Q: The target is a DUF2007 domain-containing protein from an Acidimicrobiia bacterium, possibly one domain of it, and the binder is an antibody Fv. Here are both sequences, with residues numbered sequentially along each chain.
Target: MSDDIVEIARYFNIIEGEVACAQLRAEGINAYLKTDNAGGVHPELNFTRGARLMVLAADEERATQIVEAE
Starting design: VH: EVQLVESGGGLVQPGGSLRLSCAASGFTLSDELMHWVRQAPGKGLEWVASILVSYGITYYADSVKGRFTISADTSKNTAYLQMNSLRAEDTAVYYCARNRDRSRGVLFDLAYWGQGTLVTVSS VL: DIQMTQSPSSLSASVGDRVTITCRASQSIDRFLAWYQQKPGKAPKLLIYSASLLASGVPSRFSGSRSGTDFTLTISSLQPEDFATYYCQQTYSDQITFGQGTKVEIK

Computed backbone of the complex, before any changes:
Amino acid sequence: MSDDIVEIARYFNIIEGEVACAQLRAEGINAYLKTDNAGGVHPELNFTRGARLMVLAADEERATQIVEAE
Amino acid sequence: EVQLVESGGGLVQPGGSLRLSCAASGFTLSDELMHWVRQAPGKGLEWVASILVSYGITYYADSVKGRFTISADTSKNTAYLQMNSLRAEDTAVYYCARNRDRSRGVLFDLAYWGQGTLVTVSS
Amino acid sequence: DIQMTQSPSSLSASVGDRVTITCRASQSIDRFLAWYQQKPGKAPKLLIYSASLLASGVPSRFSGSRSGTDFTLTISSLQPEDFATYYCQQTYSDQITFGQGTKVEIK
């Protein structure tokens, strides 16, 4: 349950994803971006797959609050 | 303030064509993901098409693929829906919509909507 | 395509009631679910994004929750202005799909 990995956000600009990922890591959350090679070579695929911000399920709510809250 | 204003709706015969416009203000169109969503009288919401403006990437519902073309003119800050080979079932109010602020990581929630333009396809 | 199944199709409730609307996805969509309110003759209005986060200006009586592929919109104390049709939408796929809608009528 707490070991599951979930996507909490998706960015079509990888730099925005890198900023969000760094923000979570600064808050002590184990976070990473999941991308596929198609995103760099096939722009049309970035839209549905994007740079996906991944966290442990246990951190889902807190991480979402950090990256999406005002 | 973000505003979206649709125009170009009207009465058209089956097989005809119509071009809808979505004039955007309060944001730069090239930074955003734009959508068309329609609603037939008394029915639910149906997504039609999307464009990721900066990359020119487009997606279409199967029901309109090959007949409709979504586009954008960034110099006019306006998105378009070119509708060809219109059918009676295309009769609907057409809304344009924009994603929520994408810097916050949510790509497809439709935070901003125009008031819609009515397209009637009838003999 | 990802099918979104809303229930109920309609409901009647009194002012002050707790109202619950559910939406089930035909496959995993993680937290990528939005809720919209639409009043007759108006464009839809975003209420909830990312399954549980309130959009700007939305009253706190609205809330969203997720359990697996089941999503719930709750109005904790129904007000007269909440008479509307509510739609869920998956925000996971570029093949955007909506639930069929739930009409909330005031008794």
How does the starting design sit?

A: It covers a patch made of a helix (Glu60 to Glu68), a strand (Glu7 to Tyr11), and loops carrying Phe12, Phe47 and Glu70. Heavy-chain Leu52, Tyr59 and Phe108 lie against target Phe47, while heavy-chain Arg100 and Arg102 form salt bridges with target Glu68 and Glu16. Light-chain Arg31 and Arg66 pair with target Glu60, light-chain Phe32 rests on the strand, and light-chain Leu53 sits on the helix at Thr64 and Glu68. All of this, structures and binding effects alike, is estimated by computation and has not been tested at the bench. Each candidate below modifies the working design, meaning the best one so far.

Q: Consider heavy-chain Leu107 to Ile, in CDR-H3. Does it raise, lower, or preserve predicted binding to the target?

A: Preserves it, by prediction, so the working design keeps Leu107. Leu107 has no lasting contact with the target here, and Ile107 can't be placed reliably. The two side chains are similar in size and equally greasy, which probably explains the small effect.

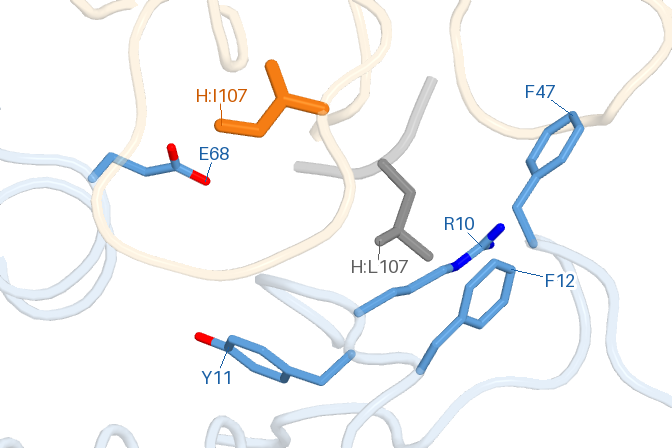
Heavy-chain Leu107 to Ile, old side chain gray, new one orange, and target residues Arg10, Tyr11, Phe12, Phe47 and Glu68 blue. In every panel, a dashed line is a polar contact in that particular model; the discussion ignores those that don't recur across predictions.

Q: What's the predicted binding outcome of two CDR-H3 changes together, heavy-chain Arg104 to Lys and Val106 to Asn?

A: An improvement, according to the model, and both changes carry forward. The Arg104 side chain hydrogen-bonds to the backbone of target Ala69; Lys104 does the same and adds the backbone of Val67, keeping its contact with Glu68 but not Glu70. Val106 only grazes target Arg10, whereas Asn106 forms a backbone-to-backbone hydrogen bond with it. Polar side chains plausibly suit this polar edge, but the pair can't be credited separately.

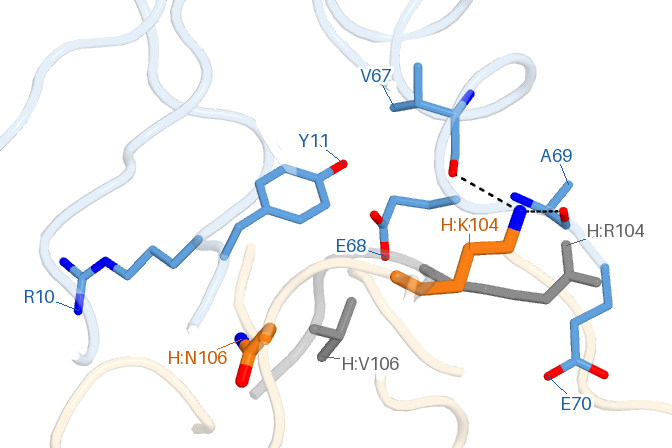
Heavy-chain Arg104 to Lys and Val106 to Asn, with target residues Arg10, Tyr11, Val67, Glu68, Ala69 and Glu70.

Q: Classify the candidate with heavy-chain Ile57 to Val (CDR-H2) and Gly105 to Ala (CDR-H3) as affinity-enhancing, affinity-reducing, or neutral toward the target.

A: Affinity-reducing, as predicted, so neither change is kept. Val57 gains a contact with target Leu45, where Ile57 only brushes Thr48. Gly105 gives a backbone hydrogen bond to target Glu68; Ala105 instead presses on Ala9, Arg10 and Tyr11. The extra methyl group may crowd a tight spot, though Val57 could share the blame.

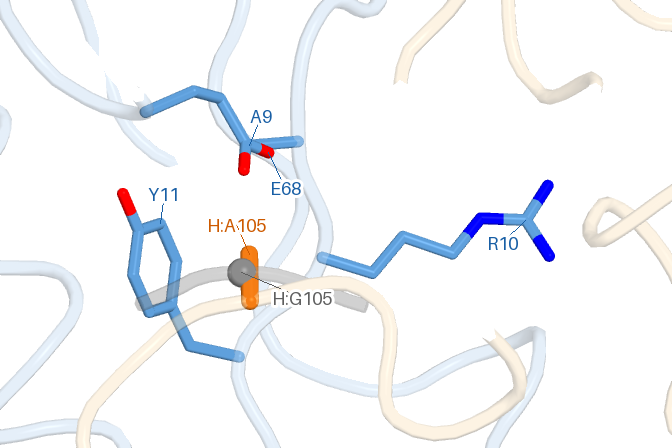
Heavy-chain Gly105 to Ala, with target residues Ala9, Arg10, Tyr11 and Glu68.

Q: Would heavy-chain Asn106 to Asp, joined by light-chain Asp94 to Thr in CDR-L3, tighten or loosen the grip on the target?

A: Loosen it, and by a wide margin, the model expects; both changes are dropped. Asn106 has its backbone bond to target Arg10, while light-chain Asp94 has no steady partner. Neither replacement can be positioned dependably, so there are no new contacts to compare. An added acid near target Glu68 may be unwelcome, but Arg10 is also close, and the contacts leave the cause open.

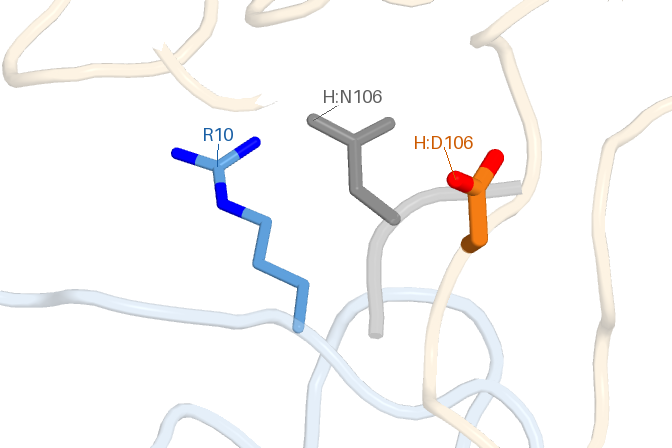
Heavy-chain Asn106 to Asp, the variant laid onto the earlier design's pose, with target residue Arg10.

Q: Rate light-chain Arg31 to Gly, in CDR-L1, as positive, negative, or null for predicted affinity.

A: Strongly negative, most likely, and Arg31 stays. It forms salt bridges with target Glu60 and Glu61, hydrogen-bonds to Thr64, and lies against Ile8. Glycine has no side chain to do any of this, and the model can't settle how the variant would sit. As this is the only change, the loss can be laid to it: the likely reason is the missing positive charge beside two acids.

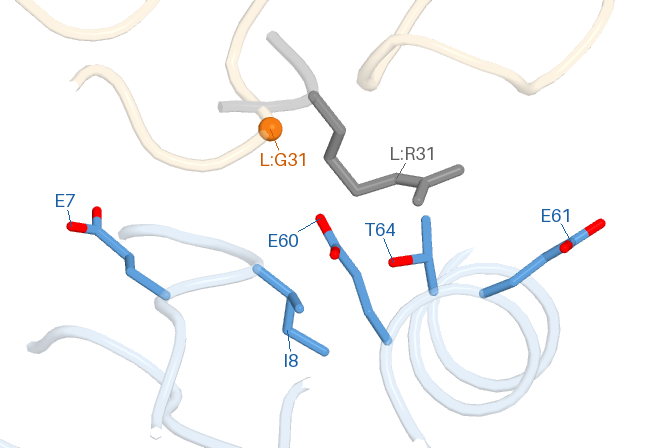
Light-chain Arg31 to Gly, with target residues Glu7, Ile8, Glu60, Glu61 and Thr64.

Q: Does a candidate with heavy-chain Tyr55 to Phe (CDR-H2), heavy-chain Arg102 to Lys (CDR-H3) and light-chain Tyr49 to Arg (framework) compromise recognition of the target?

A: Yes, recognition is predicted to be compromised, and none of the three is adopted. Tyr55 touches target Phe12, and Arg102 lightly meets Asn13 and Glu16. Light-chain Tyr49 does more: its side chain hydrogen-bonds to the backbone of Glu68 and Glu70 and rests on both residues. No replacement has a trustworthy position. Losing Tyr49's aromatic ring and its hydrogen bonds may matter most, but that is a guess among three changes.

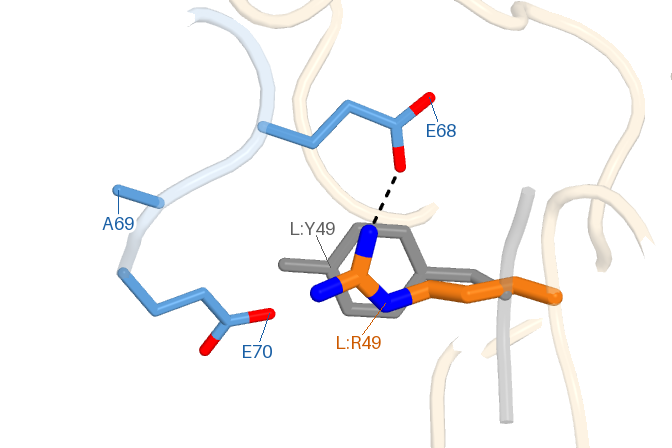
Light-chain Tyr49 to Arg, with target residues Glu68, Ala69 and Glu70.

Q: Consider heavy-chain Ile57 to Phe in CDR-H2 with light-chain Ser52 to Asn in CDR-L2. Does the pair raise, lower, or preserve predicted binding?

A: Raises it, by prediction, and both changes join the working design. The contacts say little about why. Phe57 has no steady target partner, and Asn52 hydrogen-bonds to target Glu61 just as Ser52 does. The one gain is elsewhere, where light-chain Phe32 now also reaches Arg10.

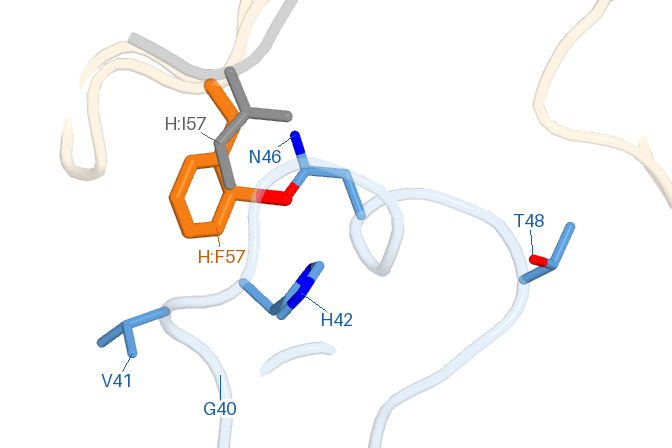
Heavy-chain Ile57 to Phe, with target residues Gly40, Val41, His42, Asn46 and Thr48.

Q: What's the predicted binding outcome of light-chain Leu53 to Ile, in CDR-L2?

A: A reduction, so Leu53 remains. Leu53 lies on target Thr64, Glu68 and Ala69; Ile53 keeps the first two and loses Ala69. Heavy-chain Arg102 gains a salt bridge with Glu16 and Asn106 a hydrogen bond to Glu68, yet the candidate still ranks lower. Ile has the same greasiness in a different shape, so fit is the probable issue.

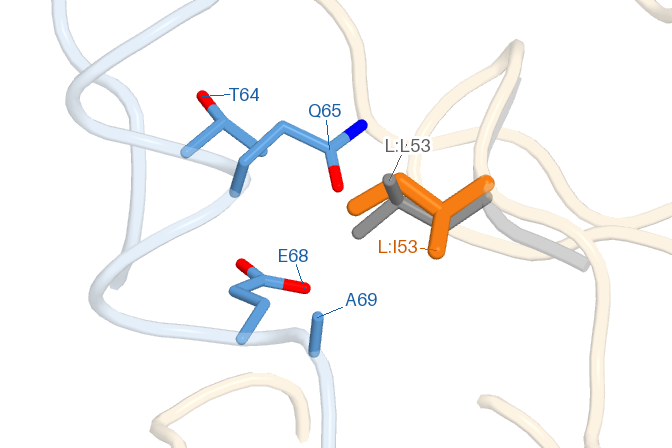
Light-chain Leu53 to Ile, with target residues Thr64, Gln65, Glu68 and Ala69.

Q: Classify the candidate with heavy-chain Arg100 to Tyr (CDR-H3) and light-chain Asn52 to Ser (CDR-L2) as affinity-enhancing, affinity-reducing, or neutral.

A: Strongly affinity-reducing, in the model's estimate, and both residues stay as they are. Arg100 makes salt bridges with target Glu68 and Glu70, and light-chain Asn52 hydrogen-bonds to Glu61. The variant has no dependable placement. Tyr carries no positive charge to answer the two acids, a likely cause, although the Asn52 change isn't ruled out.

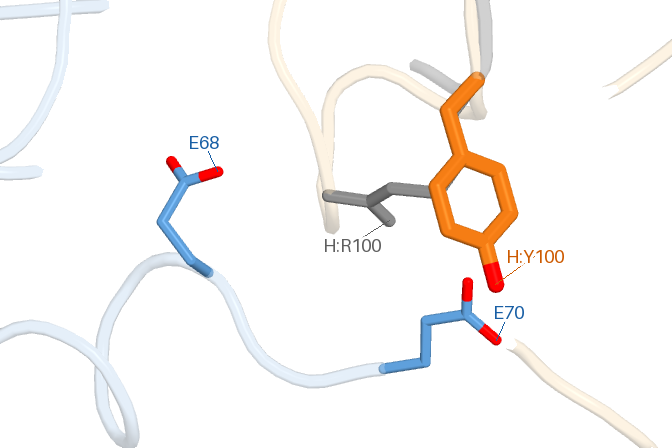
Heavy-chain Arg100 to Tyr, the variant laid onto the earlier design's pose, with target residues Glu68 and Glu70.

Q: Would heavy-chain Gly105 to Asn, on its own, tighten or loosen the grip on the target?

A: Loosen it, the prediction says, so Gly105 stays. Gly105 lightly touches target Ala9, Arg10, Tyr11 and Glu68; Asn105 touches only Arg10 and Glu68. Nearby contacts fade too: heavy-chain Arg100 with Glu70, heavy-chain Lys104 with Glu68, and light-chain Phe32 with Arg10. A side chain where glycine has none probably disturbs the close fit.

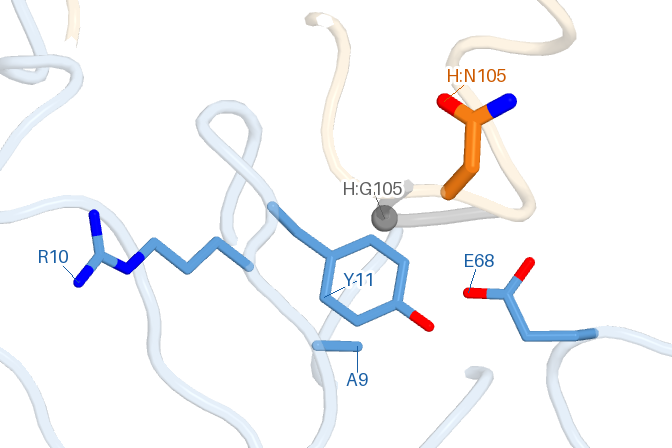
Heavy-chain Gly105 to Asn, with target residues Ala9, Arg10, Tyr11 and Glu68.

Q: Rate heavy-chain Ser50 to Tyr (CDR-H2) with Gly105 to Asp (CDR-H3) as positive, negative, or null for predicted affinity.

A: Strongly negative, most likely, and neither change is taken up. Ser50 barely reaches target Phe47, and Gly105 has its light contacts along the strand and with Glu68. The new residues have no reliable location. Asp105 would put a negative charge near Glu68, and Tyr50 adds much bulk; either could be responsible.

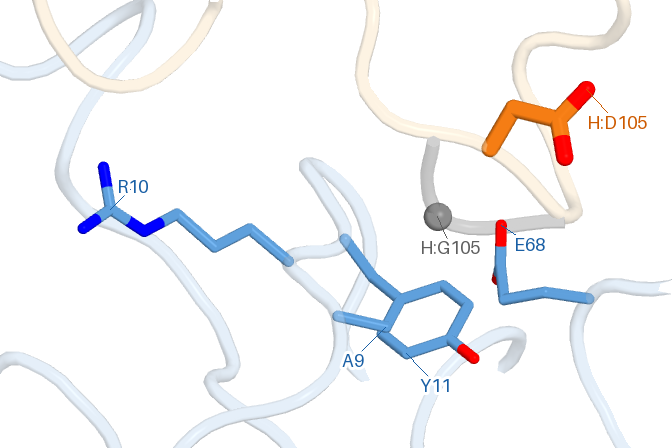
Heavy-chain Gly105 to Asp, the variant laid onto the earlier design's pose, with target residues Ala9, Arg10, Tyr11 and Glu68.

Q: Does heavy-chain Tyr55 to Arg (CDR-H2) with Leu107 to Ala (CDR-H3) compromise recognition of the target?

A: No, recognition is predicted to be about the same, and the working design is unchanged. Tyr55 only skims target Asn13, and Arg55 finds no steady partner. Leu107 now lies against Phe12, and Ala107, though smaller, still does. With so little contact altered, a flat result is unsurprising.

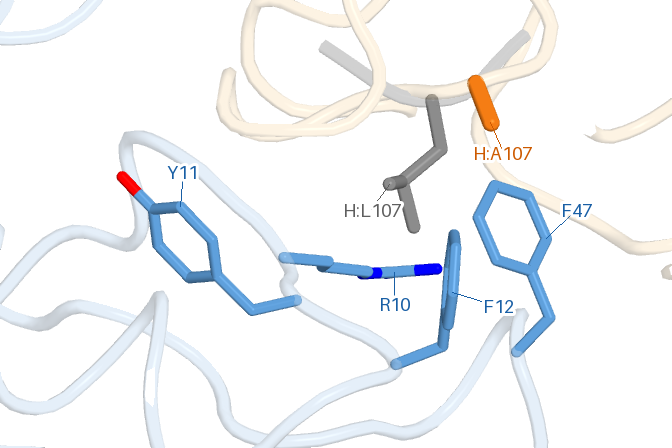
Heavy-chain Leu107 to Ala, with target residues Arg10, Tyr11, Phe12 and Phe47.

Q: Consider three CDR-H3 changes, heavy-chain Arg102 to Ile, Lys104 to Arg and Asn106 to Val. Do they raise, lower, or preserve predicted binding?

A: They lower it, by prediction, and all three are set aside. Ile102 meets target Phe12 just as Arg102 does. Arg104's side chain hydrogen-bonds to the backbone of Glu68 and Ala69, but Lys104's packing on Glu68 goes. Val106 merely grazes Arg10. Heavy-chain Ser103 gains Glu16, while light-chain Arg31, Phe32 and Leu53 each lose a contact, with Ile8, Arg10 and Thr64. That wider loosening may explain the drop, but no single change can be blamed.

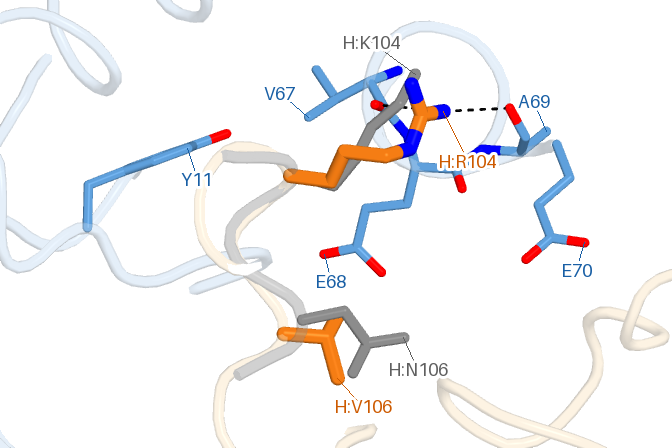
Heavy-chain Lys104 to Arg and Asn106 to Val, with target residues Tyr11, Val67, Glu68, Ala69 and Glu70.

Q: What's the predicted binding outcome of heavy-chain Ser50 to Tyr and Phe57 to Val, both in CDR-H2, with light-chain Ser93 to Met in CDR-L3?

A: A large reduction, so all three are rejected. The originals do little directly: Ser50 lightly touches target Phe47, light-chain Ser93 lightly touches Thr48, and Phe57 has no lasting contact. The replacements can't be placed with any certainty. Tyr50's bulk is a suspect, but lost contacts alone don't account for so large a fall.

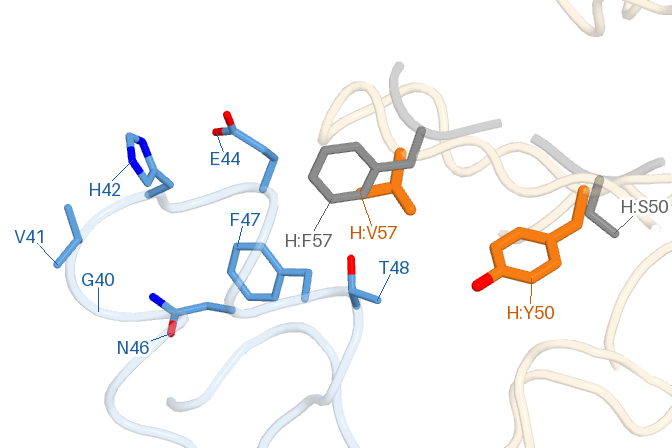
Heavy-chain Phe57 to Val and Ser50 to Tyr, with target residues Gly40, Val41, His42, Glu44, Asn46, Phe47 and Thr48.

Q: Classify light-chain Asp30 to Asn, in CDR-L1, as affinity-enhancing, affinity-reducing, or neutral toward the target.

A: Affinity-enhancing, as predicted, and Asn30 enters the working design. Asp30 sits close to target Glu7, acid facing acid. Asn30 is neutral and hydrogen-bonds to Glu7 instead. Removing the like-charge repulsion is the likely reason, and no other change is present to confuse the reading.

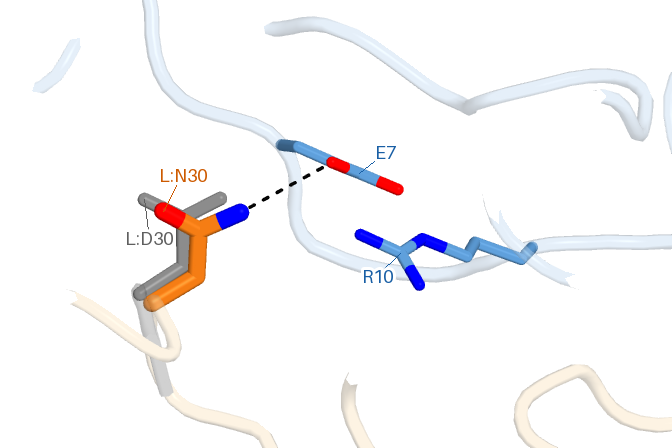
Light-chain Asp30 to Asn, with target residues Glu7 and Arg10.

Q: Would heavy-chain Thr58 to Ile (CDR-H2), heavy-chain Arg102 to Ile (CDR-H3) and light-chain Ala55 to Leu (CDR-L2) together tighten or loosen the grip?

A: Tighten it, the model expects, and all three carry forward. Arg102 barely meets target Glu16, while Ile102 settles on Phe12. Ile58 has no steady contact, and Leu55 just reaches Glu70. Heavy-chain Phe57 now also meets Phe12, Tyr59 meets Asn46, and Ser103 meets Glu16. In exchange, Lys104 loses its contacts with Glu68 and Ala69, and Asn106 its bond to Arg10. More greasy surface around Phe12 may outweigh those losses, though the three changes aren't separated.

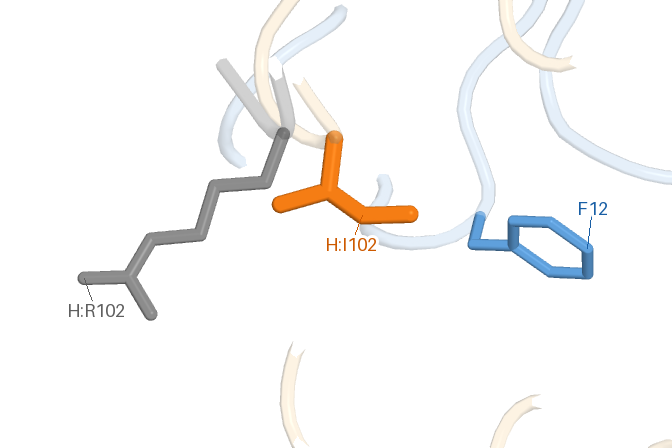
Heavy-chain Arg102 to Ile, with target residue Phe12.

Q: Rate heavy-chain Phe57 to Ile (CDR-H2) with light-chain Leu33 to Phe (CDR-L1) as positive, negative, or null for predicted affinity.

A: Null, most likely, so the working design stands. Ile57 rests on target Phe12 as Phe57 does, and light-chain residue 33 has no steady contact in either form. Light-chain Asn30 loses its hydrogen bond to Glu7 and Asp94 its contact with Asn46, without a clear net cost.

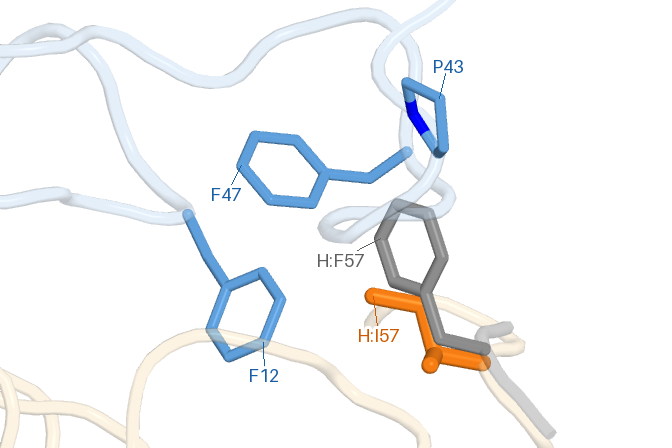
Heavy-chain Phe57 to Ile, with target residues Phe12, Pro43 and Phe47.

Q: Which design is the overall best, and how does it compare with the start?

A: It is the working design after the Thr58, Arg102 and Ala55 changes, and it is predicted to bind far better than the start. It carries heavy-chain Phe57, Ile58, Ile102, Lys104 and Asn106, and light-chain Asn30, Asn52 and Leu55.
Final design: VH: EVQLVESGGGLVQPGGSLRLSCAASGFTLSDELMHWVRQAPGKGLEWVASILVSYGFIYYADSVKGRFTISADTSKNTAYLQMNSLRAEDTAVYYCARNRDISKGNLFDLAYWGQGTLVTVSS VL: DIQMTQSPSSLSASVGDRVTITCRASQSINRFLAWYQQKPGKAPKLLIYSANLLLSGVPSRFSGSRSGTDFTLTISSLQPEDFATYYCQQTYSDQITFGQGTKVEIK

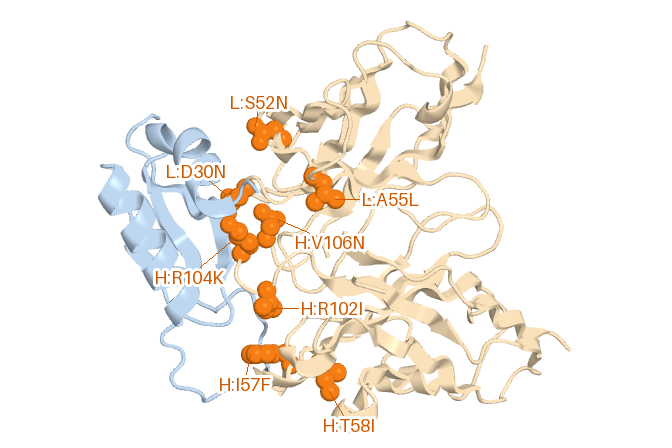
The whole final complex, target pale blue and binder pale orange, with side chains that differ from the start as orange spheres.

Q: What does this target want from a binder?

A: The predictions favor positive charge against the acidic helix and its end. Light-chain Arg31 faces Glu60 and Glu61, and its loss alone is costly; heavy-chain Arg100 faces Glu68 and Glu70, with evidence from a paired change. Next to Glu7, light-chain position 30 favors neutral, polar Asn over Asp.

Around Phe12, the modelled interface favors greasy side chains from heavy-chain Leu33, Leu52, Phe57, Ile102 and Leu107. The exact choice is loose at 107, where Ile alone is neutral, and at 57, where Phe and Ile come out level in a paired test. Ile102 appears in one weaker and one stronger candidate, so its value seems to depend on its neighbors.

Light-chain Leu53 is best kept, since even Ile is predicted to cost affinity. Heavy-chain Gly105 is best left as glycine: Asn alone hurts, and Ala and Asp appear only in weaker candidates. Lys104 with Asn106 looks better than Arg104 with Val106, though never tested one at a time. The predictions advise against Tyr at heavy-chain 50, Asp at heavy-chain 106 and Arg at light-chain 49, with less certainty, because each was tried only alongside other changes.